Changes to a nanobody designed against a Micromonospora EspG family protein

The starting design was a 119-residue nanobody that set all three CDR loops, and a little of its framework, against a largely β-stranded surface of an EspG family protein from Micromonospora.

Target sequence: MSGWVDVYQRADGRIYVSSHSRVVNGPLVVNGWCRVVAPEATDGEVGSLVQEGLRVGEEPMRGISAEDVKELLRPLLKLAGVRSFAALARGTRAVGVERDESGSYVIVSTENRGVRTGFLFTDEKVTVPANSAVEEVGRAVRRGLGDSSIVATADQR

Starting nanobody: EVQLLESGGGLVQPGGSLRLSCAASGRINSYYSMAWFRQAPGKERELVSEILSGGRTYYADSVKGRFTISRDNSKNTLYLQMNSLKPEDTAVYYCNAVDRKGGVGFQYWGQGTLVTVSS

In silico complex, binder last:
């Protein structure tokens, strides 16, 4: 089954990768696997984490309760040193990454509309062929982050 | 709170077609995924089709080639085109959305729309 990865670039430039798995006959949910790299991380380092996060996300999950989902987010919040997703999201650029039916990486940019609205996926996509070098995956992720935006609105909480 | 409202169900003969719609109160491009599930009498609710925000789709083997999921972000609406309907497709069909805002994937469900395939 295809997984999903969220990639967050926070204001200090650090990049967080968060993996998602499908629940058998159910939705895509966070699975607890996450990593962080420094702002100066290479394209290969970023790409390698995205590839690993997608691979981890291929393992389906079973019987996920609301309590389980809350606990599965906690590693990401701890890694980022924040107490809530809202705090993590503040001032943050994000992309989503999945593999399509051909195995190509699809990097989808977002618009961060603040706490009440959240991240909106845009039509800005970067596609990388399935057998591309890991550096090309990382470069595409950074391109997608660059195409992503943070919209200054009244929703600045 | 996300509200999802399904429509388009009804009675149809075998071999017929129906198009289900799911209108969302929130922005559907904020979700990780949207999906259609169905529940027939006496059975567990099952995933019929799913669309991810990147565009990837999934179909259960029992509907592949007959059903098509799609979405229209400008109308905040998810669709399911159901062709070549069979009696075994009879069920209540539910719209599902997985919210991205909390970073975890909380599910929201519609009230359901009944599809009956019968002579």

Residues are numbered sequentially along each chain, without an antibody scheme. None of these nanobodies was made or assayed, so every structure and binding effect is a prediction.

In CDR1, N29 paired its backbone with that of target F121, while Y32 lay against target W4 and hydrogen-bonded to D6 and H20. In CDR2, E50 formed a salt bridge with target R22, and the G54 backbone bonded to target E98 and K125. CDR3 supplied a salt bridge from R100 to target D6 and placed V104 among target V30, V69 and L73. Framework F37 rested on target N25 and G26. Each candidate was built from, and compared with, the best design so far, called the parent sequence.

The first candidate carried G54N in CDR2, and predicted binding was greatly reduced. Glycine had offered its backbone to target E98 and K125, whereas the asparagine variant could not be placed reliably on the target. This part of the loop probably needed either glycine's small size or its conformational freedom.

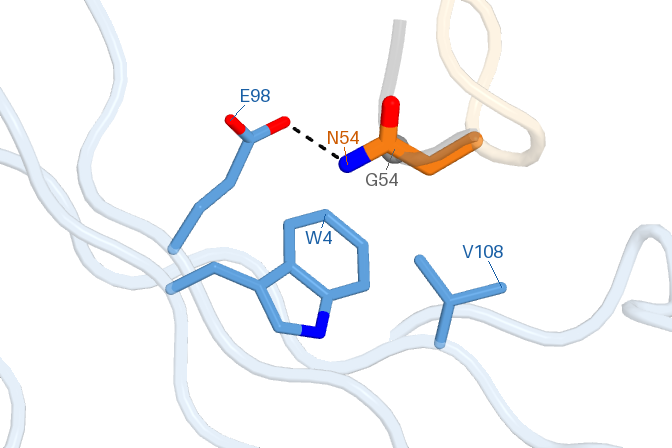
G54N beside target W4, E98 and V108, with the old side chain in gray, the new one in orange and target residues in blue. Each close-up shows one of several predicted models, with close polar atoms joined by dashes; a bond that most other predictions lack is treated as absent in the text.

With S30R in CDR1, the modelled interaction got stronger. Serine had grazed target F119 and L120, and arginine extended that light contact to R116, T117 and F121. Elsewhere, binder L47 and R56 gained backbone hydrogen bonds to target N25 and E98, respectively, while V104 let go of target V30. The benefit may have come from this wider resettling. S30R joined the parent sequence.

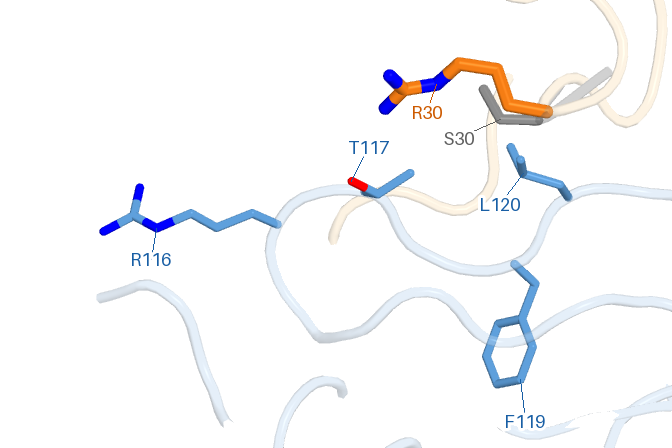
S30R with target R116, T117, F119 and L120.

A candidate combining Y31T, G55V and Q107R was far inferior by the score. In the parent sequence, Y31 had brushed target F121, the G55 backbone had bonded to target E98, and Q107 had leaned on target P27. No dependable complex emerged afterwards. A branched valine might have crowded the CDR2 turn, but its effect could not be separated from the others.

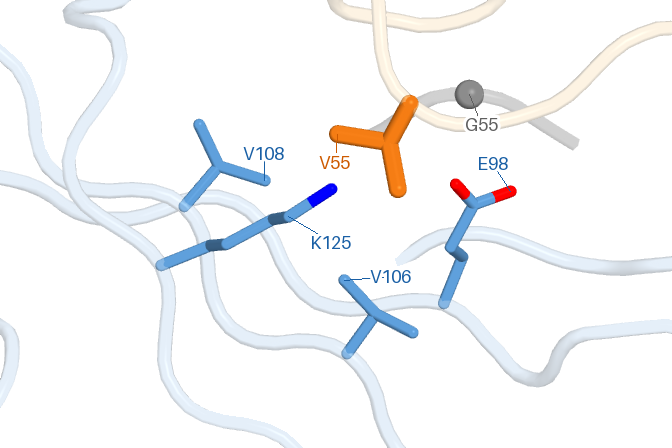
G55V among target E98, V106, V108 and K125.

V104L in CDR3 left predicted binding about the same. Leucine touched the same helical target residues as valine, V69, K70 and L73, and binder K101 gained a hydrogen bond to the backbone of target R116. The patch seemed to accept either aliphatic side chain, and valine stayed.

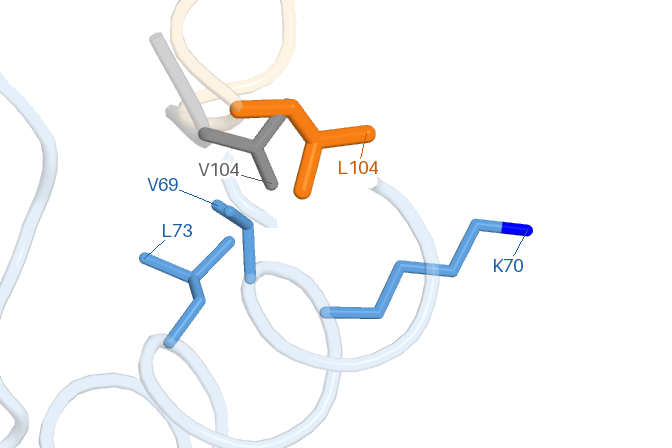
V104L against target V69, K70 and L73.

The CDR1 change R27L also made little difference to the modelled interaction. Leucine kept the contact with target L120 and removed a positive charge from the vicinity of target R113. That repulsion had presumably cost little, and the change was not kept.

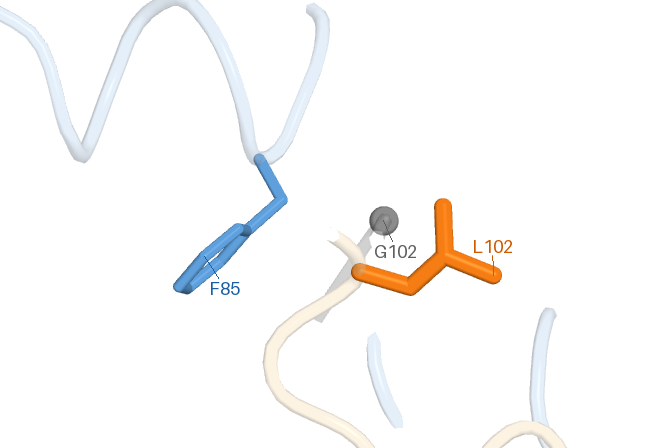
R27L next to target L120.

Together, N29A, Y31G and G102L gave what was expected to be a much weaker binder. N29 had bonded to the target F121 backbone through both its main chain and its side chain, Y31 had lain at the edge of that residue, and G102 had skimmed target L73 and F85. The variant had no convincing binding mode, so the loss could not be traced to a particular contact.

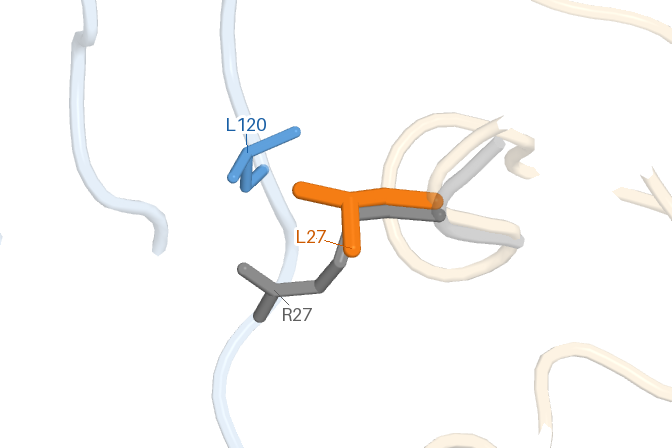
G102L near target F85.

The candidate with Y31I, S53A and R56S was superior by the score. I31 remained marginal to target F121, while A53 kept its contact with that ring and added target W4. S56 gave up arginine's contacts with target R99 and E101 but added a side-chain hydrogen bond to E98. A methyl group between aromatic rings and a hydroxyl beside a carboxylate were both plausible gains, though neither was tested alone. All three changes were carried forward.

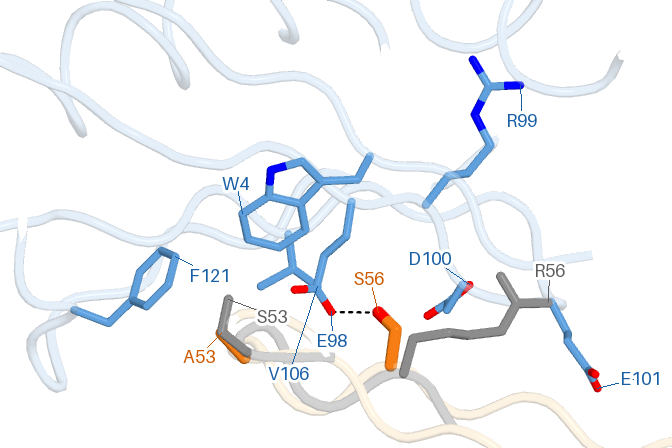
R56S and S53A with target W4, E98, R99, D100, E101 and F121.

L52T in CDR2 made the modelled interaction much weaker. Leucine had covered target S2, W4 and E98, whereas threonine reached only E98, to which it hydrogen-bonded. Binder A53 also came off target W4, and the bonds from Y32 to target L28 and from G54 to target E98 disappeared. The new polar contact apparently could not replace a hydrophobic side chain that helped seat its neighbours.

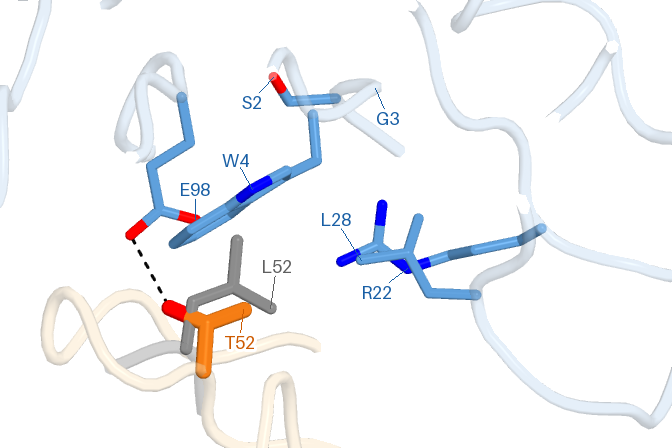
L52T with target S2, W4, L28 and E98.

Predicted binding was essentially unchanged by R30N, Y59F and R100K together. N30 lost arginine's bond to the target T117 backbone, and F59, like tyrosine, hardly reached target E101. K100 preserved the salt bridge to target D6, exchanged a hydrogen bond with Y8 for one with H20, and no longer lay on F119 and F121. Keeping the charge may have been enough here. The parent sequence stood.

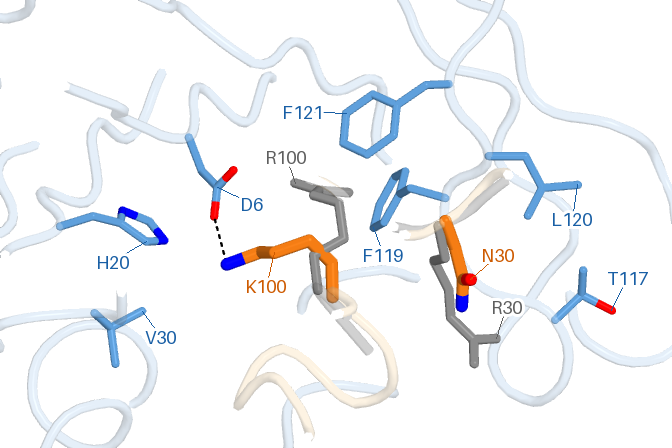
R100K and R30N with target D6, H20, T117, F119, L120 and F121.

Combining R30H, T57V and G103D sharply reduced predicted binding. H30 stayed on target L120 without the bond to T117, and V57 made fuller contact with target E101. D103 pressed against target L73 and F85, which glycine had only grazed, and binder V104 lost its packing on target V30 and L73. A carboxylate on this hydrophobic surface was the likeliest culprit, although it was not isolated.

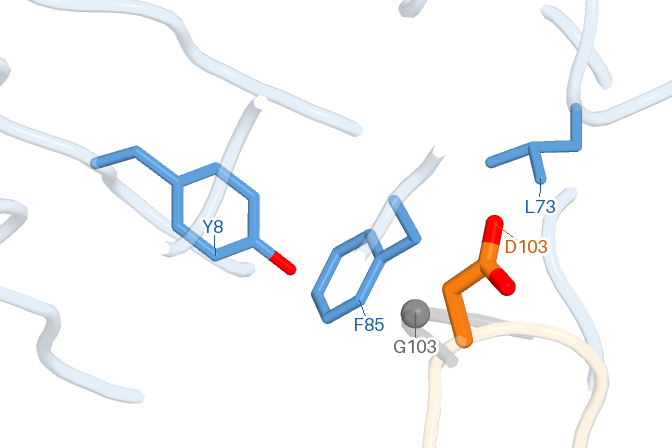
G103D facing target Y8, L73 and F85.

The candidate carrying G54L, Y58W and Y59F was far inferior by the score. L54 settled against target W4, E98, V106 and V108 but lost the backbone bond to K125, while binder G55 lost its bond to target E98. W58 still rested on target M1, and F59 made no lasting contact. Taken with G54N, this suggested that a side chain at 54 disturbed the turn even when it found surface to cover.

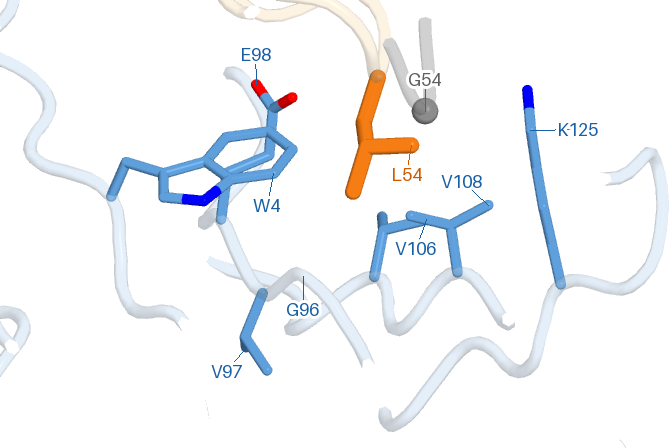
G54L among target W4, E98, V106, V108 and K125.

G103A, alone in CDR3, was expected to give a weaker binder. Glycine had lightly touched target Y8, H20, V30, L73 and F85. Alanine bore directly on F85, and neighbouring binder V104 slipped off target V30. Even a methyl group seemed enough to shift the loop unfavourably.

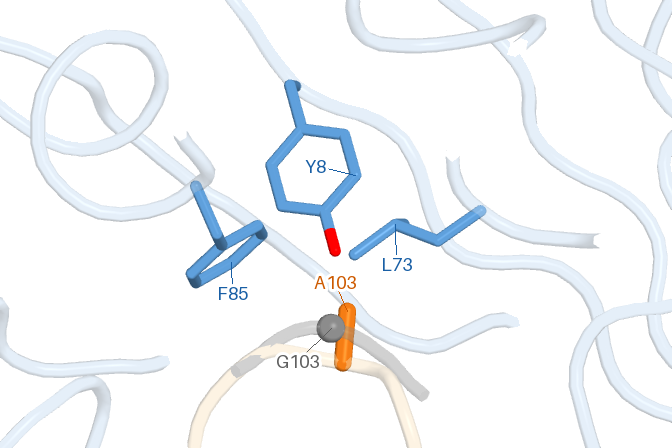
G103A with target Y8, L73 and F85.

With E50H, G55S and Y58N in CDR2, predicted binding improved. H50 replaced the salt bridge to target R22 with a hydrogen bond and packing, as a ring lying against arginine can. S55 kept the backbone bond to target E98, N58 left target M1 for a slight contact with S2, and binder T57 gained a hydrogen bond to target E101. No single change could be credited, and all three entered the parent sequence.

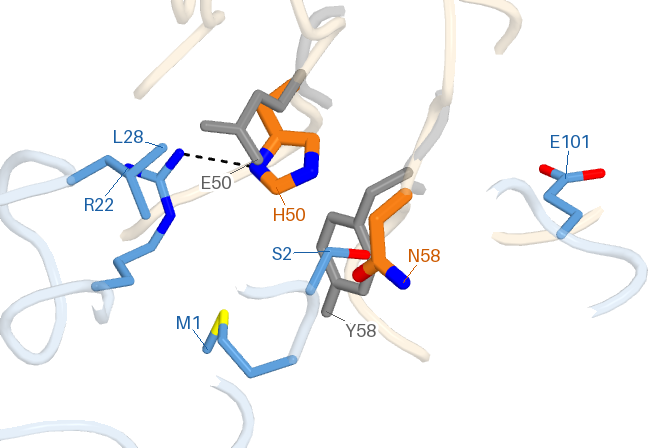
E50H and Y58N with target M1, S2, R22, L28 and E101.

N29S, S56R and G103N together made the modelled interaction far weaker. N29 had engaged target L120 and F121, S56 had gripped target E98 through D100, and G103 had sat close to target L73 and F85. The variant's placement was too uncertain to interpret. Earlier parent sequences had accommodated R56, whereas even alanine at 103 had been costly, so G103N was a reasonable suspect.

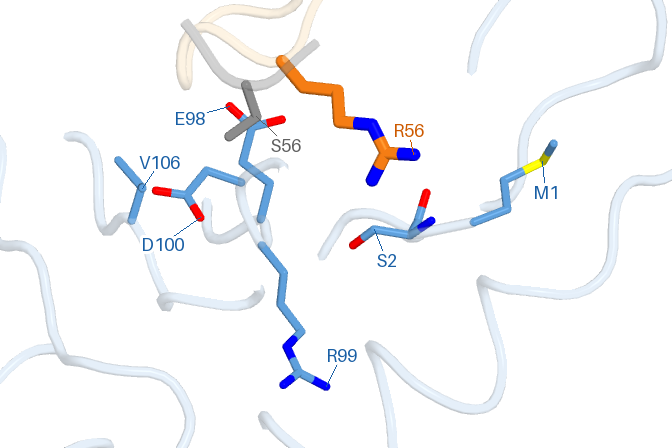
S56R beside target E98, R99 and D100.

The CDR1 change Y32F reduced predicted binding. The ring still lay among target W4, H20, L28 and F121, but the hydrogen bonds to H20 and the L28 backbone went with the hydroxyl. Binder S33 also lost its hold on target R22 and L28, and S55 its bond to target E98. The hydroxyl probably helped fix the position of the surrounding loops.

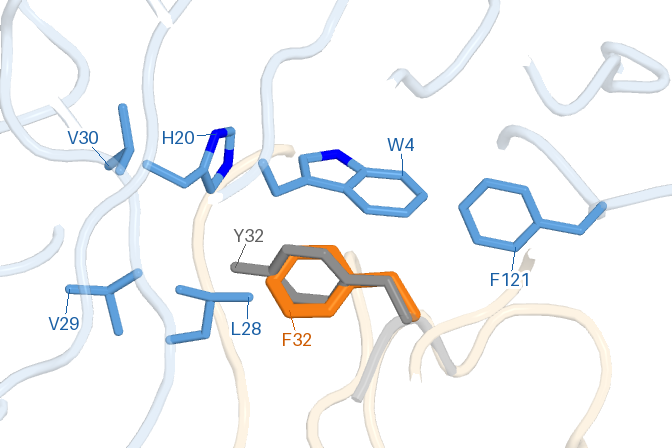
Y32F surrounded by target W4, H20, L28 and F121.

A candidate with N29R, L52Y and Q107N was inferior by the score. R29 kept asparagine's contacts and added a bond to the target F121 backbone, and N107 stayed on target P27. Y52 spread beyond target W4 and E98 to L28, and bonded to the S2 and G3 backbones. However, binder H50 lost its bond to target R22, and S33 and A53 came off target L28 and W4, respectively. The larger ring may have gained its contacts at its neighbours' expense.

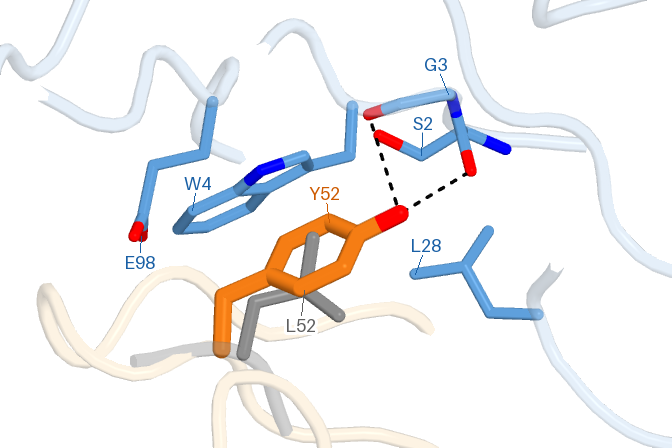
L52Y with target S2, G3, W4, L28 and E98.

L52D, Y59H and R100K were together expected to make a much weaker binder. L52 had lain on target W4 and E98, Y59 had been peripheral, and R100 had engaged target D6, Y8 and F121. No trustworthy arrangement was found for the variant. Because R100K had appeared in a neutral candidate, suspicion fell on L52D, which would remove hydrophobic packing and bring a negative charge up to target E98.

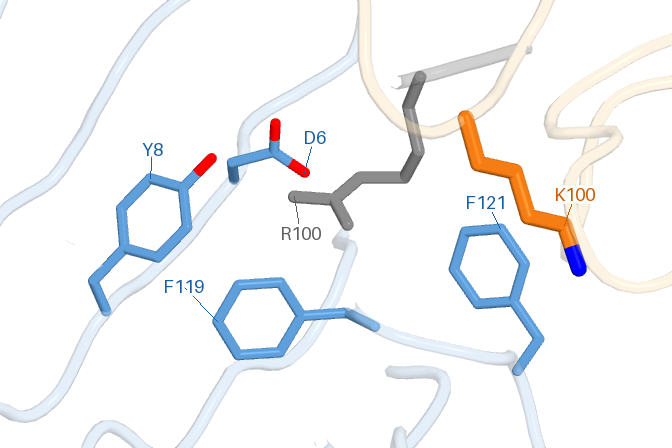
R100K with target D6, Y8, F119 and F121, the variant superimposed on the pose of the parent sequence.

The best design was therefore the one carrying S30R, Y31I, E50H, S53A, G55S, R56S and Y58N. Its predicted binding was far better than that of the start, and its interface was modelled with confidence.

Final nanobody: EVQLLESGGGLVQPGGSLRLSCAASGRINRIYSMAWFRQAPGKERELVSHILAGSSTNYADSVKGRFTISRDNSKNTLYLQMNSLKPEDTAVYYCNAVDRKGGVGFQYWGQGTLVTVSS

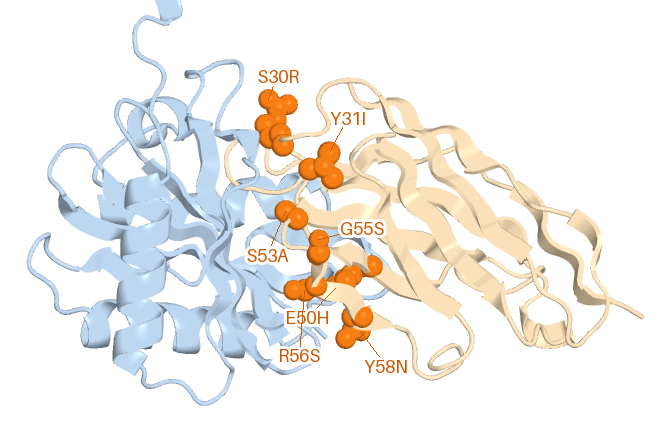
The whole final complex, with the target in pale blue, the binder in pale orange and side chains that differ from the start as orange spheres.

The predictions favoured a binder that surrounded target W4 with nonpolar groups and offered hydrogen bonds to target E98. That meant tyrosine at 32, hydroxyl included, leucine at 52, and a compact CDR2 turn of A53, G54, S55 and S56 presenting its backbone to E98. H50 suited target R22, though it, like A53, S55 and S56, arrived only in combination. Around this core, N29 paired with the target F121 backbone, R30 reached target T117 and L120, a positive side chain at 100 met target D6, and valine or leucine at 104 covered target V69 and L73.

The predictions argued against replacing glycine at 54 or 103, removing the hydroxyl at 32, or putting a short polar residue at 52. With less certainty, they also disfavoured a large aromatic at 52, valine at 55, and acidic groups facing target E98 or the L73 and F85 patch. Added contact at these tight positions did not, by itself, bring better predicted binding.